Mutating a minibinder against RPABC3

The target is DNA-directed RNA polymerases I, II, and III subunit RPABC3, from Tritrichomonadida.

Target sequence: MSELFSDTFTVTVIDRDGQQFDNVQRIEAENPNGDSKLILDINTQIYPMRLNMVFSLVLTSQISAEAPNNNQHWHPNQLKNSIATKYEYVMYGKVYRYEEESAHHKATVYISYGGLLMSLHGEQHALSLIPGSRNVYLLMREIKS

Starting binder, 64 residues: MITIIITADELDELLEALGYANAAAIKDGKVKYAISGLILETEEVPVESDDPNEEWYRVTITEV

Predicted complex (target, then binder):
């Protein structure tokens, strides 16, 4: 099983502190129940986002049945023949921190996608598969209603 | 803006030389890679060659 996390999120804040980096936005988003909170850096030059946008987010360790080893995760043929083609935006990164709040059954996972940062706060059980993978793909697409 | 036509393996080598992308956007079979202040917009194109398994891409490079 390569899927580590999947949920739907709505963008609630963009660039909270007025920070602007070259073609990057920091979004904040919540799932429908409000029990998962996401902070995520997005390359807006290639994937513009907006307040109240609803999107699917998947974290997975592999995007194809034959996982490439080493540095081939961006090879054009890997993307072309993968589940990433069902999505609109892909990042590849490393889990670098995992924090537990065991008294409240919460956790936060931190992932860096080549310097674009993510924190995902939620139920410990929902996040438990993520730290087992050193490297993860992020897959996103907008959900139109 | 520079446009080149290269093989899939050459595109992978180019991405590696630029330090690999942090992100890619996918739409209508085209892939945009964001890397080191550049956008590489890629699209597979038909090229007749001696190797029918060789895949070719049009790559448009834009400075941000």
């Amino acid at each position: 099983m390569s899927e580590l996390f999947s949920d739907t999120f709505t963008v609630t804040v963009i660039d909270r502190d007025g920070q602007q980096f070259d073609n990057v936005q920091r979004i904040e988003a919540e799932n429908p129940n409000g029990d998962s909170k996401l902070i995520l850096d997005i390359n807006t030059q290639i994937y513009p986002m907006r307040l109240n946008m609803v999107f699917s987010l998947v974290l997975t360790s592999q995007i194809s049945a034959e996982a490439p080893n080493n540095n081939q995760h961006w090879h054009p043929n890997q993307l072309k023949n993968s589940i990433a083609t069902k999505y609109e935006y892909v990042m590849y990164g490393k889990v670098y921190r995992y924090e537990e709040e065991s008294a409240h059954h919460k956790a936060t996972v931190y992932i860096s996608y080549g310097g674009l940062l993510m924190s995902l706060h939620g139920e410990q059980h929902a996040l438990s598969l993520i730290p087992g993978s050193r490297n993860v793909y992020l897959l996103m697409r907008e959900i139109k209603s | 803006m520079i446009t080149i036509i290269i093989t899939a393996d050459e595109l992978d080598e180019l991405l590696e030389a630029l330090g690999y992308a942090n992100a890619a956007a996918i739409k209508d079979g085209k892939v945009k890679y964001a890397i080191s202040g550049l956008i590489l917009e890629t699209e597979e194109v038909p090229v007749e060659s001696d190797d029918p398994n060789e895949e070719w891409y049009r790559v448009t490079i834009t400075e941000v």

All structures and changes in binding below are a computational model's predictions, not measurements.

1. Should Y20F+A24Y be made, predicted recognition of the target deteriorates sharply. Binder strand residue A24 rests against target W74 and pairs with the backbone of target V90. Y24 keeps both and reaches target L79, while binder loop residue F20 finds target Q72 and Y92. However, binder A21 loses target W74 and binder N22 loses target L116. A large ring at 24 may crowd this junction, though the mutations are not separated.

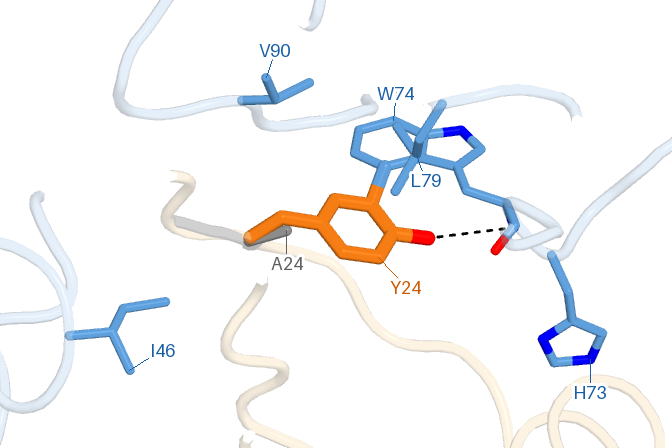
A24Y, with the old side chain in gray, the new one in orange, and target W74, L79 and V90 among the residues in blue. The close-ups each come from a single predicted structure, whose polar contacts are dashed; only those that persist from model to model count as bonds in the text.

2. From what the model says, A8L+Y33K likely diminishes binding. Binder helix position 8 only grazes the target as either residue. On a binder strand, Y33 lies against target W74 and L79; K33 hydrogen-bonds to the W74 backbone but gives up L79. A flexible, charged chain is plausibly a poor substitute for a ring on this nonpolar patch.

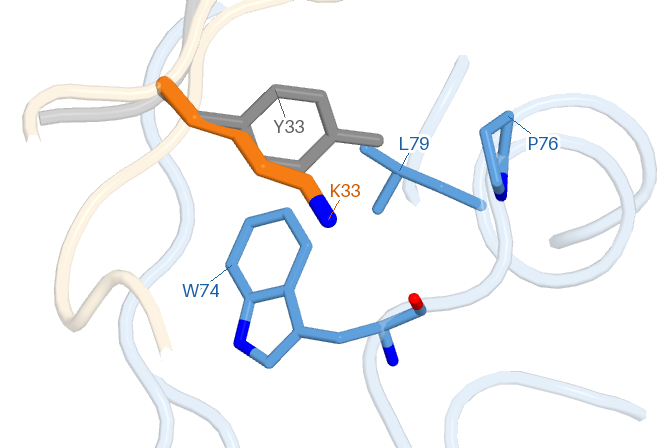
Y33K beside target W74, P76 and L79.

3. After Y20G+Y33F, the binder is predicted to hold the target about as tightly as the best design so far, still the starting sequence. Binder F33 keeps the contacts with target W74 and L79, suggesting that the hydroxyl is dispensable here. Binder Y20 has no steady partner for glycine to lose. The mutant is not carried forward.

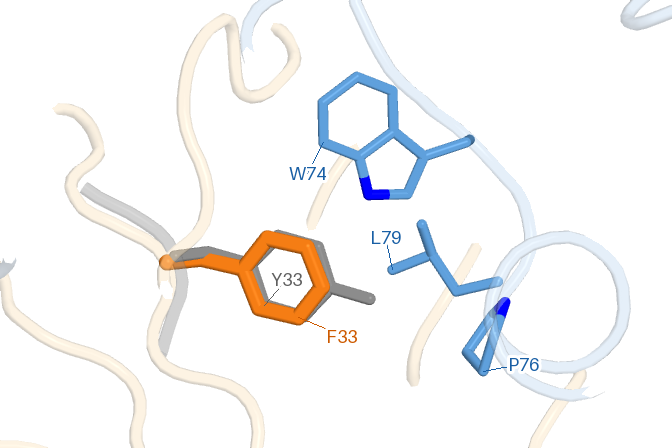
Y33F beside target W74, P76 and L79.

4. The I26V+E44R mutations severely compromise predicted affinity. Binder V26 retains the backbone pairing with target E88, but the shorter side chain no longer reaches target A84. Binder strand residue E44 forms a salt bridge with target K80, whereas R44 has no stable contact. Lost packing and a positive charge near a lysine could both contribute.

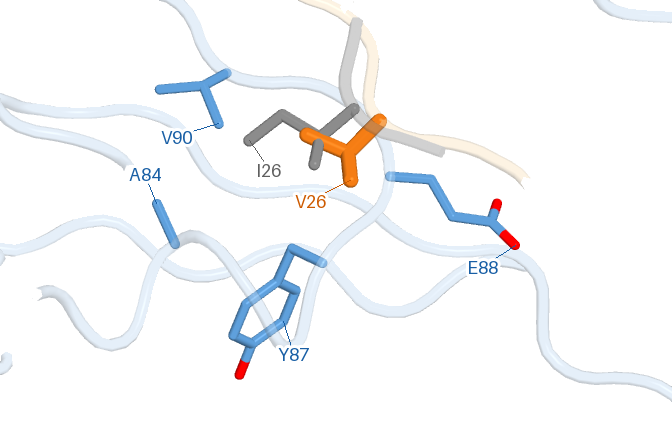
I26V with target A84, Y87, E88 and V90.

5. The modelled interface after L15M+A25M is plausibly less stable. Binder helix residue 15 moves from target W74 to P76, while M25, on the binder's pairing strand, touches target I46 just as alanine does. Binder E55 and Y57 also lose their respective holds on target N77 and P76. The longer chains seem to disturb the fit without adding to it.

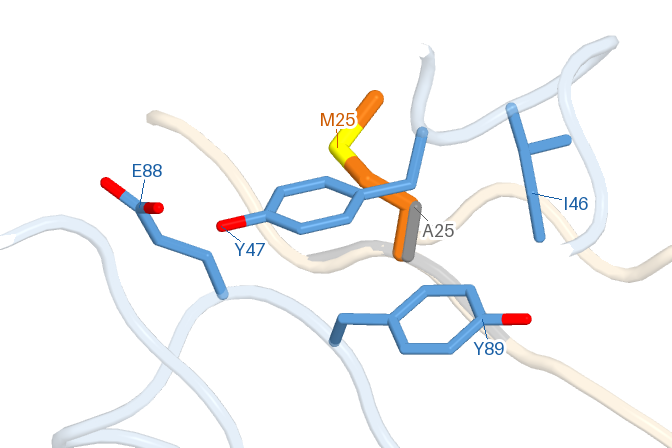
A25M with target I46, Y47, E88 and Y89.

6. In our computational screen, A34G+Y57W is predicted to weaken binding. Binder strand residue 57 sits against target P76 with either ring, and position 34 only brushes target N43 and I46 before and after. Binder D9 loses its hydrogen bond to target H75, but so it does in several other mutants, and the contacts leave the result largely unexplained. Glycine may destabilize the strand.

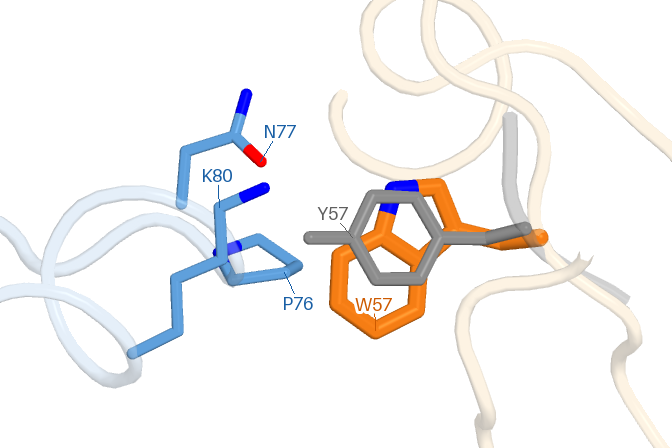
Y57W near target P76, N77 and K80.

7. Should N22P+E55D be made, predicted recognition of the target improves. Binder loop residue N22 hydrogen-bonds to the backbone of target G114 and touches L116. P22 instead nestles against target Y113 and G114 and makes a backbone hydrogen bond with Y92, perhaps steadying the entry into the pairing strand. In another binder loop, D55 keeps the hydrogen bond to target N77 and the salt bridge to K80, and now also packs against N77. Neither mutation is isolated, and both are carried forward in the best design so far.

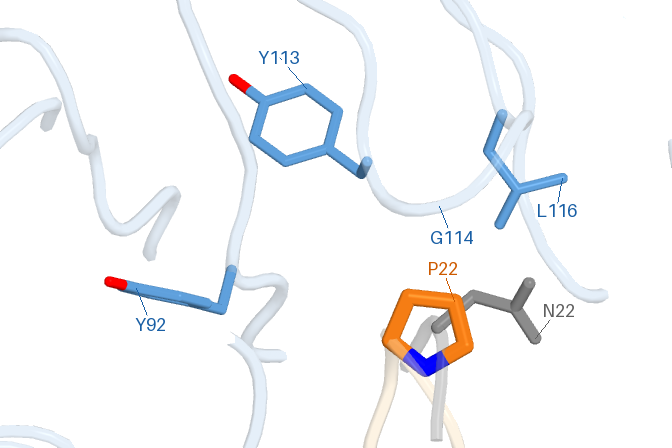
N22P with target Y92, Y113, G114 and L116.

8. From what the model says, A21P+E44Y likely enhances binding. Binder A21 has no steady contact at this stage, whereas the backbone of P21 hydrogen-bonds to target H73. Consecutive prolines may hold the loop in a useful shape. Binder Y44 gives up the salt bridge to target K80 but still packs against that lysine, now joined by binder Y57. Binder D55 loses its bridge too, so K80 appears to accept aromatic neighbors in place of acids. Both mutations join the best design so far.

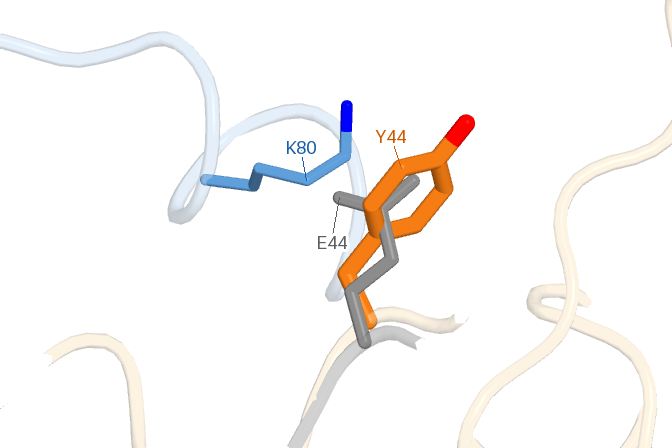
E44Y beside target K80.

9. After L11R+A34E, the binder is predicted to hold the target far more loosely than the best design so far does. The model cannot place this mutant reliably, so its contacts are unknown. Beforehand, binder helix residue L11 rests on target P76 and binder A34 on target Q45. Putting charges at both nonpolar positions may be the difficulty.

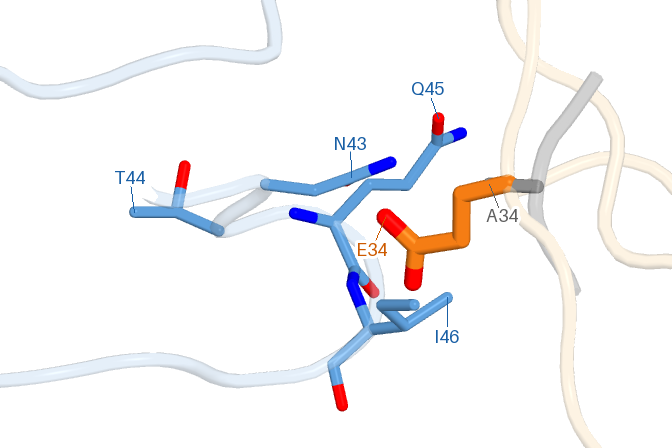
A34E, with the mutant laid onto the earlier design's pose, near target N43, T44, Q45 and I46.

10. The A25V+V31I mutations greatly compromise predicted affinity. Binder V25 keeps target I46 and adds Y47, and binder strand residue 31 stays on target L79, yet binder Y33 loses its hydrogen bond to target W74. These small contact changes hardly explain so large a drop. Since methionine at 25 also appears in a weaker mutant, space there may be tight.

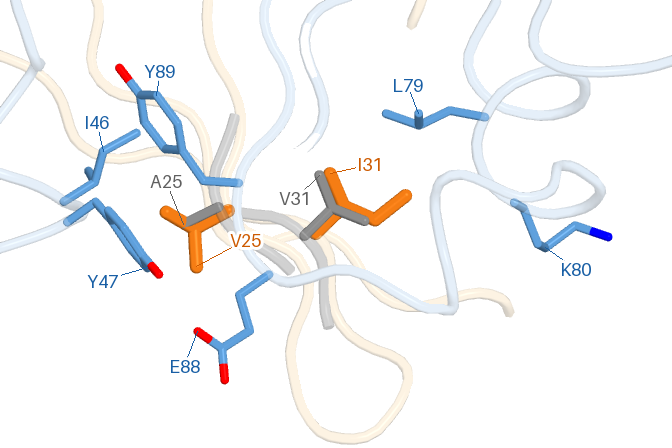
A25V and V31I with target I46, Y47, L79 and Y89.

11. The modelled interface after P22L+A24F is plausibly much less stable. Binder L22 keeps the backbone bond to target Y92 but leaves Y113 and G114. Binder F24 reaches target L79 and V90 while losing W74, and binder Y33 also comes away from that tryptophan. Together with mutant 1, this suggests that position 24 lacks room for a ring, though the lost proline may contribute.

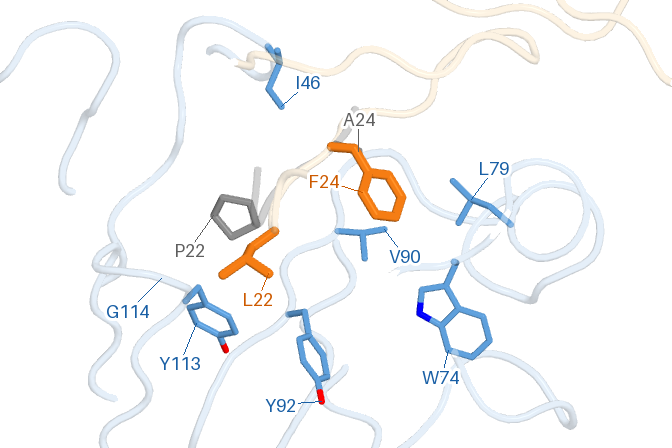
P22L and A24F with target W74, L79, V90, Y92, Y113 and G114.

12. In our computational screen, L11F+E16D is predicted to weaken binding. Both positions lie on the binder helix. F11 still touches target P76, but binder D12 no longer does. Binder E16 hydrogen-bonds to target Q72, whereas D16, one carbon shorter, has no steady partner. Reduced reach at 16 and added bulk at 11 are both possible causes.

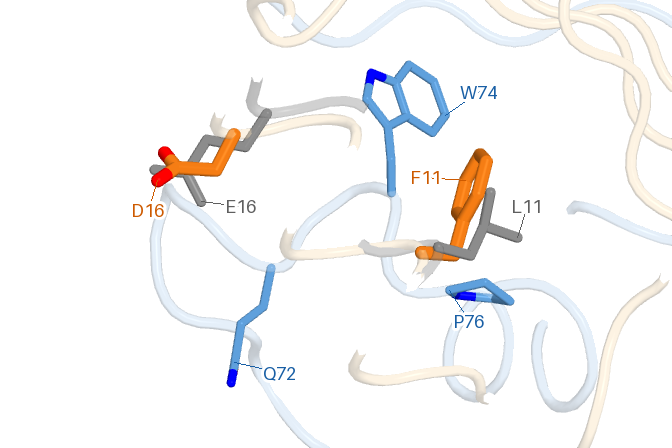
L11F and E16D with target Q72, W74 and P76.

13. Should D9N+Y33H be made, predicted recognition of the target deteriorates. Binder helix residue N9 preserves the aspartate's hydrogen bond to target H75, though without the charge. Binder Y33 both packs against and hydrogen-bonds to target W74, which H33 merely skims. The visible loss is at 33, where a smaller, more polar ring probably covers the tryptophan poorly.

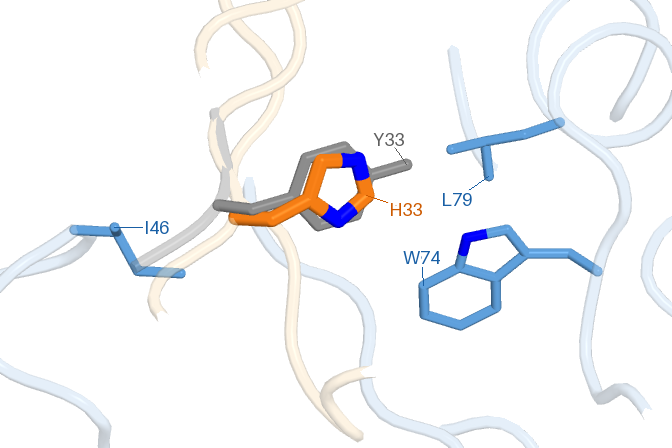
Y33H near target I46, W74 and L79.

14. From what the model says, P21V+Y44L likely diminishes binding. Binder V21 loses the backbone hydrogen bond to target H73 and only grazes W74. Binder L44 still meets target K80, and binder D55 regains its salt bridge, but binder Y57 leaves the lysine. The restored charge pair seems not to make up for a looser loop and less aromatic packing.

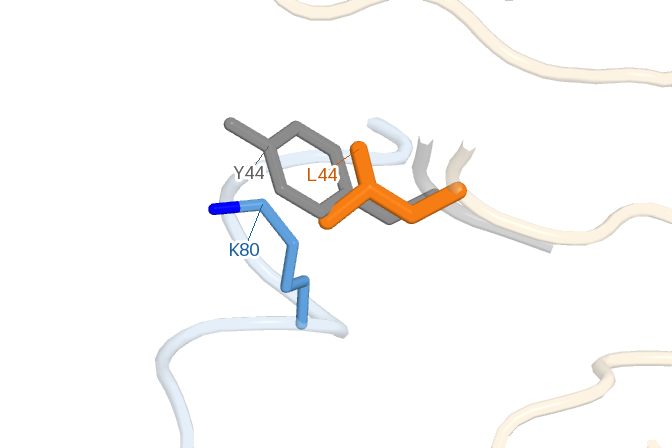
Y44L beside target K80.

15. After L11A+Y44F, the binder is predicted to hold the target far more loosely than the best design so far does, and it sits in a shifted pose. Binder A11 no longer reaches target P76, binder F44 loses target K80, and binder A24 leaves target W74. Trimming the leucine may remove an anchor. With the whole binder moving, the role of the hydroxyl at 44 remains unclear.

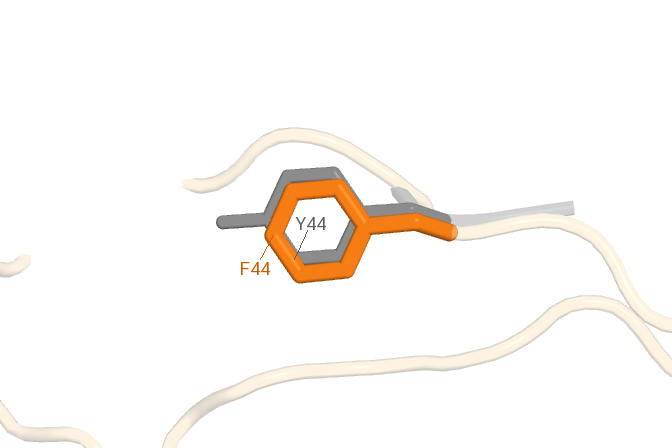
Y44F, with the old binder laid onto the new pose and no target residue close enough to draw.

16. The P22K+A34F mutations spare predicted affinity. Unlike leucine, binder K22 keeps the proline's contacts with target Y113 and G114 as well as Y92, and it adds a hydrogen bond to the Q72 backbone. Binder F34 extends from target Q45 to N23 and N43, while binder I39 loses Q45. Both positions appear to have some latitude, although opposing effects could cancel. The best design so far is unchanged.

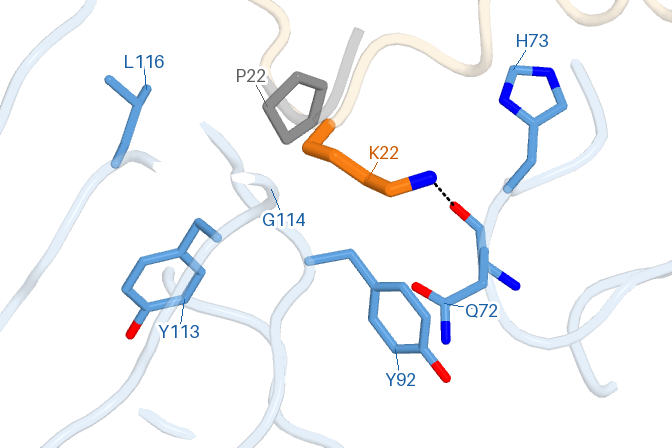
P22K with target Q72, Y92, Y113 and G114.

17. The modelled interface after L11R+D55P is plausibly much less stable. Binder R11 trades packing on target P76 for a hydrogen bond to N77. Binder P55, with no polar side chain, loses N77 and only brushes target K80. Binder D9 also lets go of target H75. Every mutant replacing L11 is predicted to bind worse, which suggests that leucine suits P76, although each carries a second mutation.

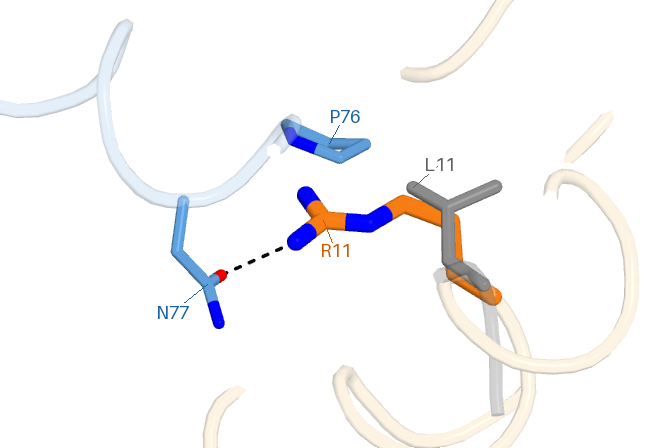
L11R near target P76 and N77.

18. In our computational screen, Y33F+Y57L is predicted to weaken binding. Binder Y57 packs against target P76 and K80 and hydrogen-bonds to P76 and N77; L57 keeps none of this. Binder F33 moves from target W74 to P76. Y33F is tolerated in mutant 3, which points toward position 57, but Y33 has since gained a hydrogen bond to target W74 that phenylalanine cannot make.

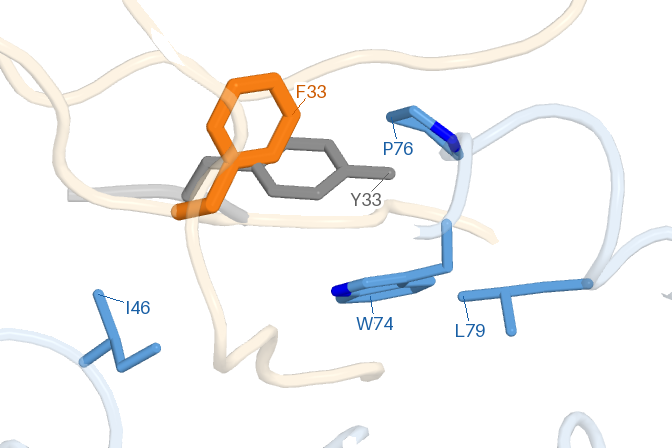
Y33F with target I46, W74, P76 and L79.

The best design overall is mutant 8, carrying A21P+N22P+E44Y+E55D. It is predicted to bind far better than the starting design, and its interface is modelled with confidence.

Final sequence: MITIIITADELDELLEALGYPPAAAIKDGKVKYAISGLILETEYVPVESDDPNEDWYRVTITEV

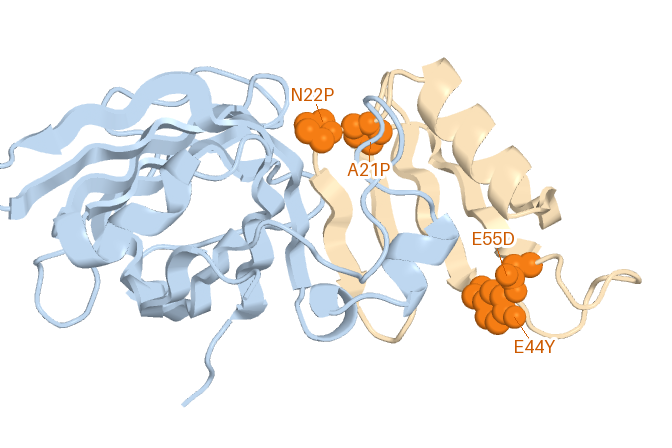
The whole final complex, with the target in pale blue, the binder in pale orange and the side chains that differ from the start as orange spheres.

The predictions favor a binder that pairs its backbone with the target's E88 to Y92 strand and covers the neighboring stretch from Q72 to K80. Because mutations come in pairs, the preferences at single positions are inferences. Along the pairing strand, they favor alanine at binder 24 and 25, against target W74 and I46, and isoleucine at 26 to reach target A84. In the preceding loop, they favor prolines at 21 and 22, meeting target H73, Y113 and G114, though lysine at 22 appears acceptable.

Around target W74 and P76, the favored binder residues are leucine at 11 and 15 and a six-membered aromatic ring at 33, with glutamate at 16 long enough to reach target Q72. Target N77 and K80 are best served in these models by binder D55 and tyrosines at 44 and 57, with no salt bridge required. The predictions disfavor bulk at binder 24 and 25, positive charge at 11, 33 or 44, and substitutions that strip away the packing on target W74 or P76, even when a new hydrogen bond appears in exchange.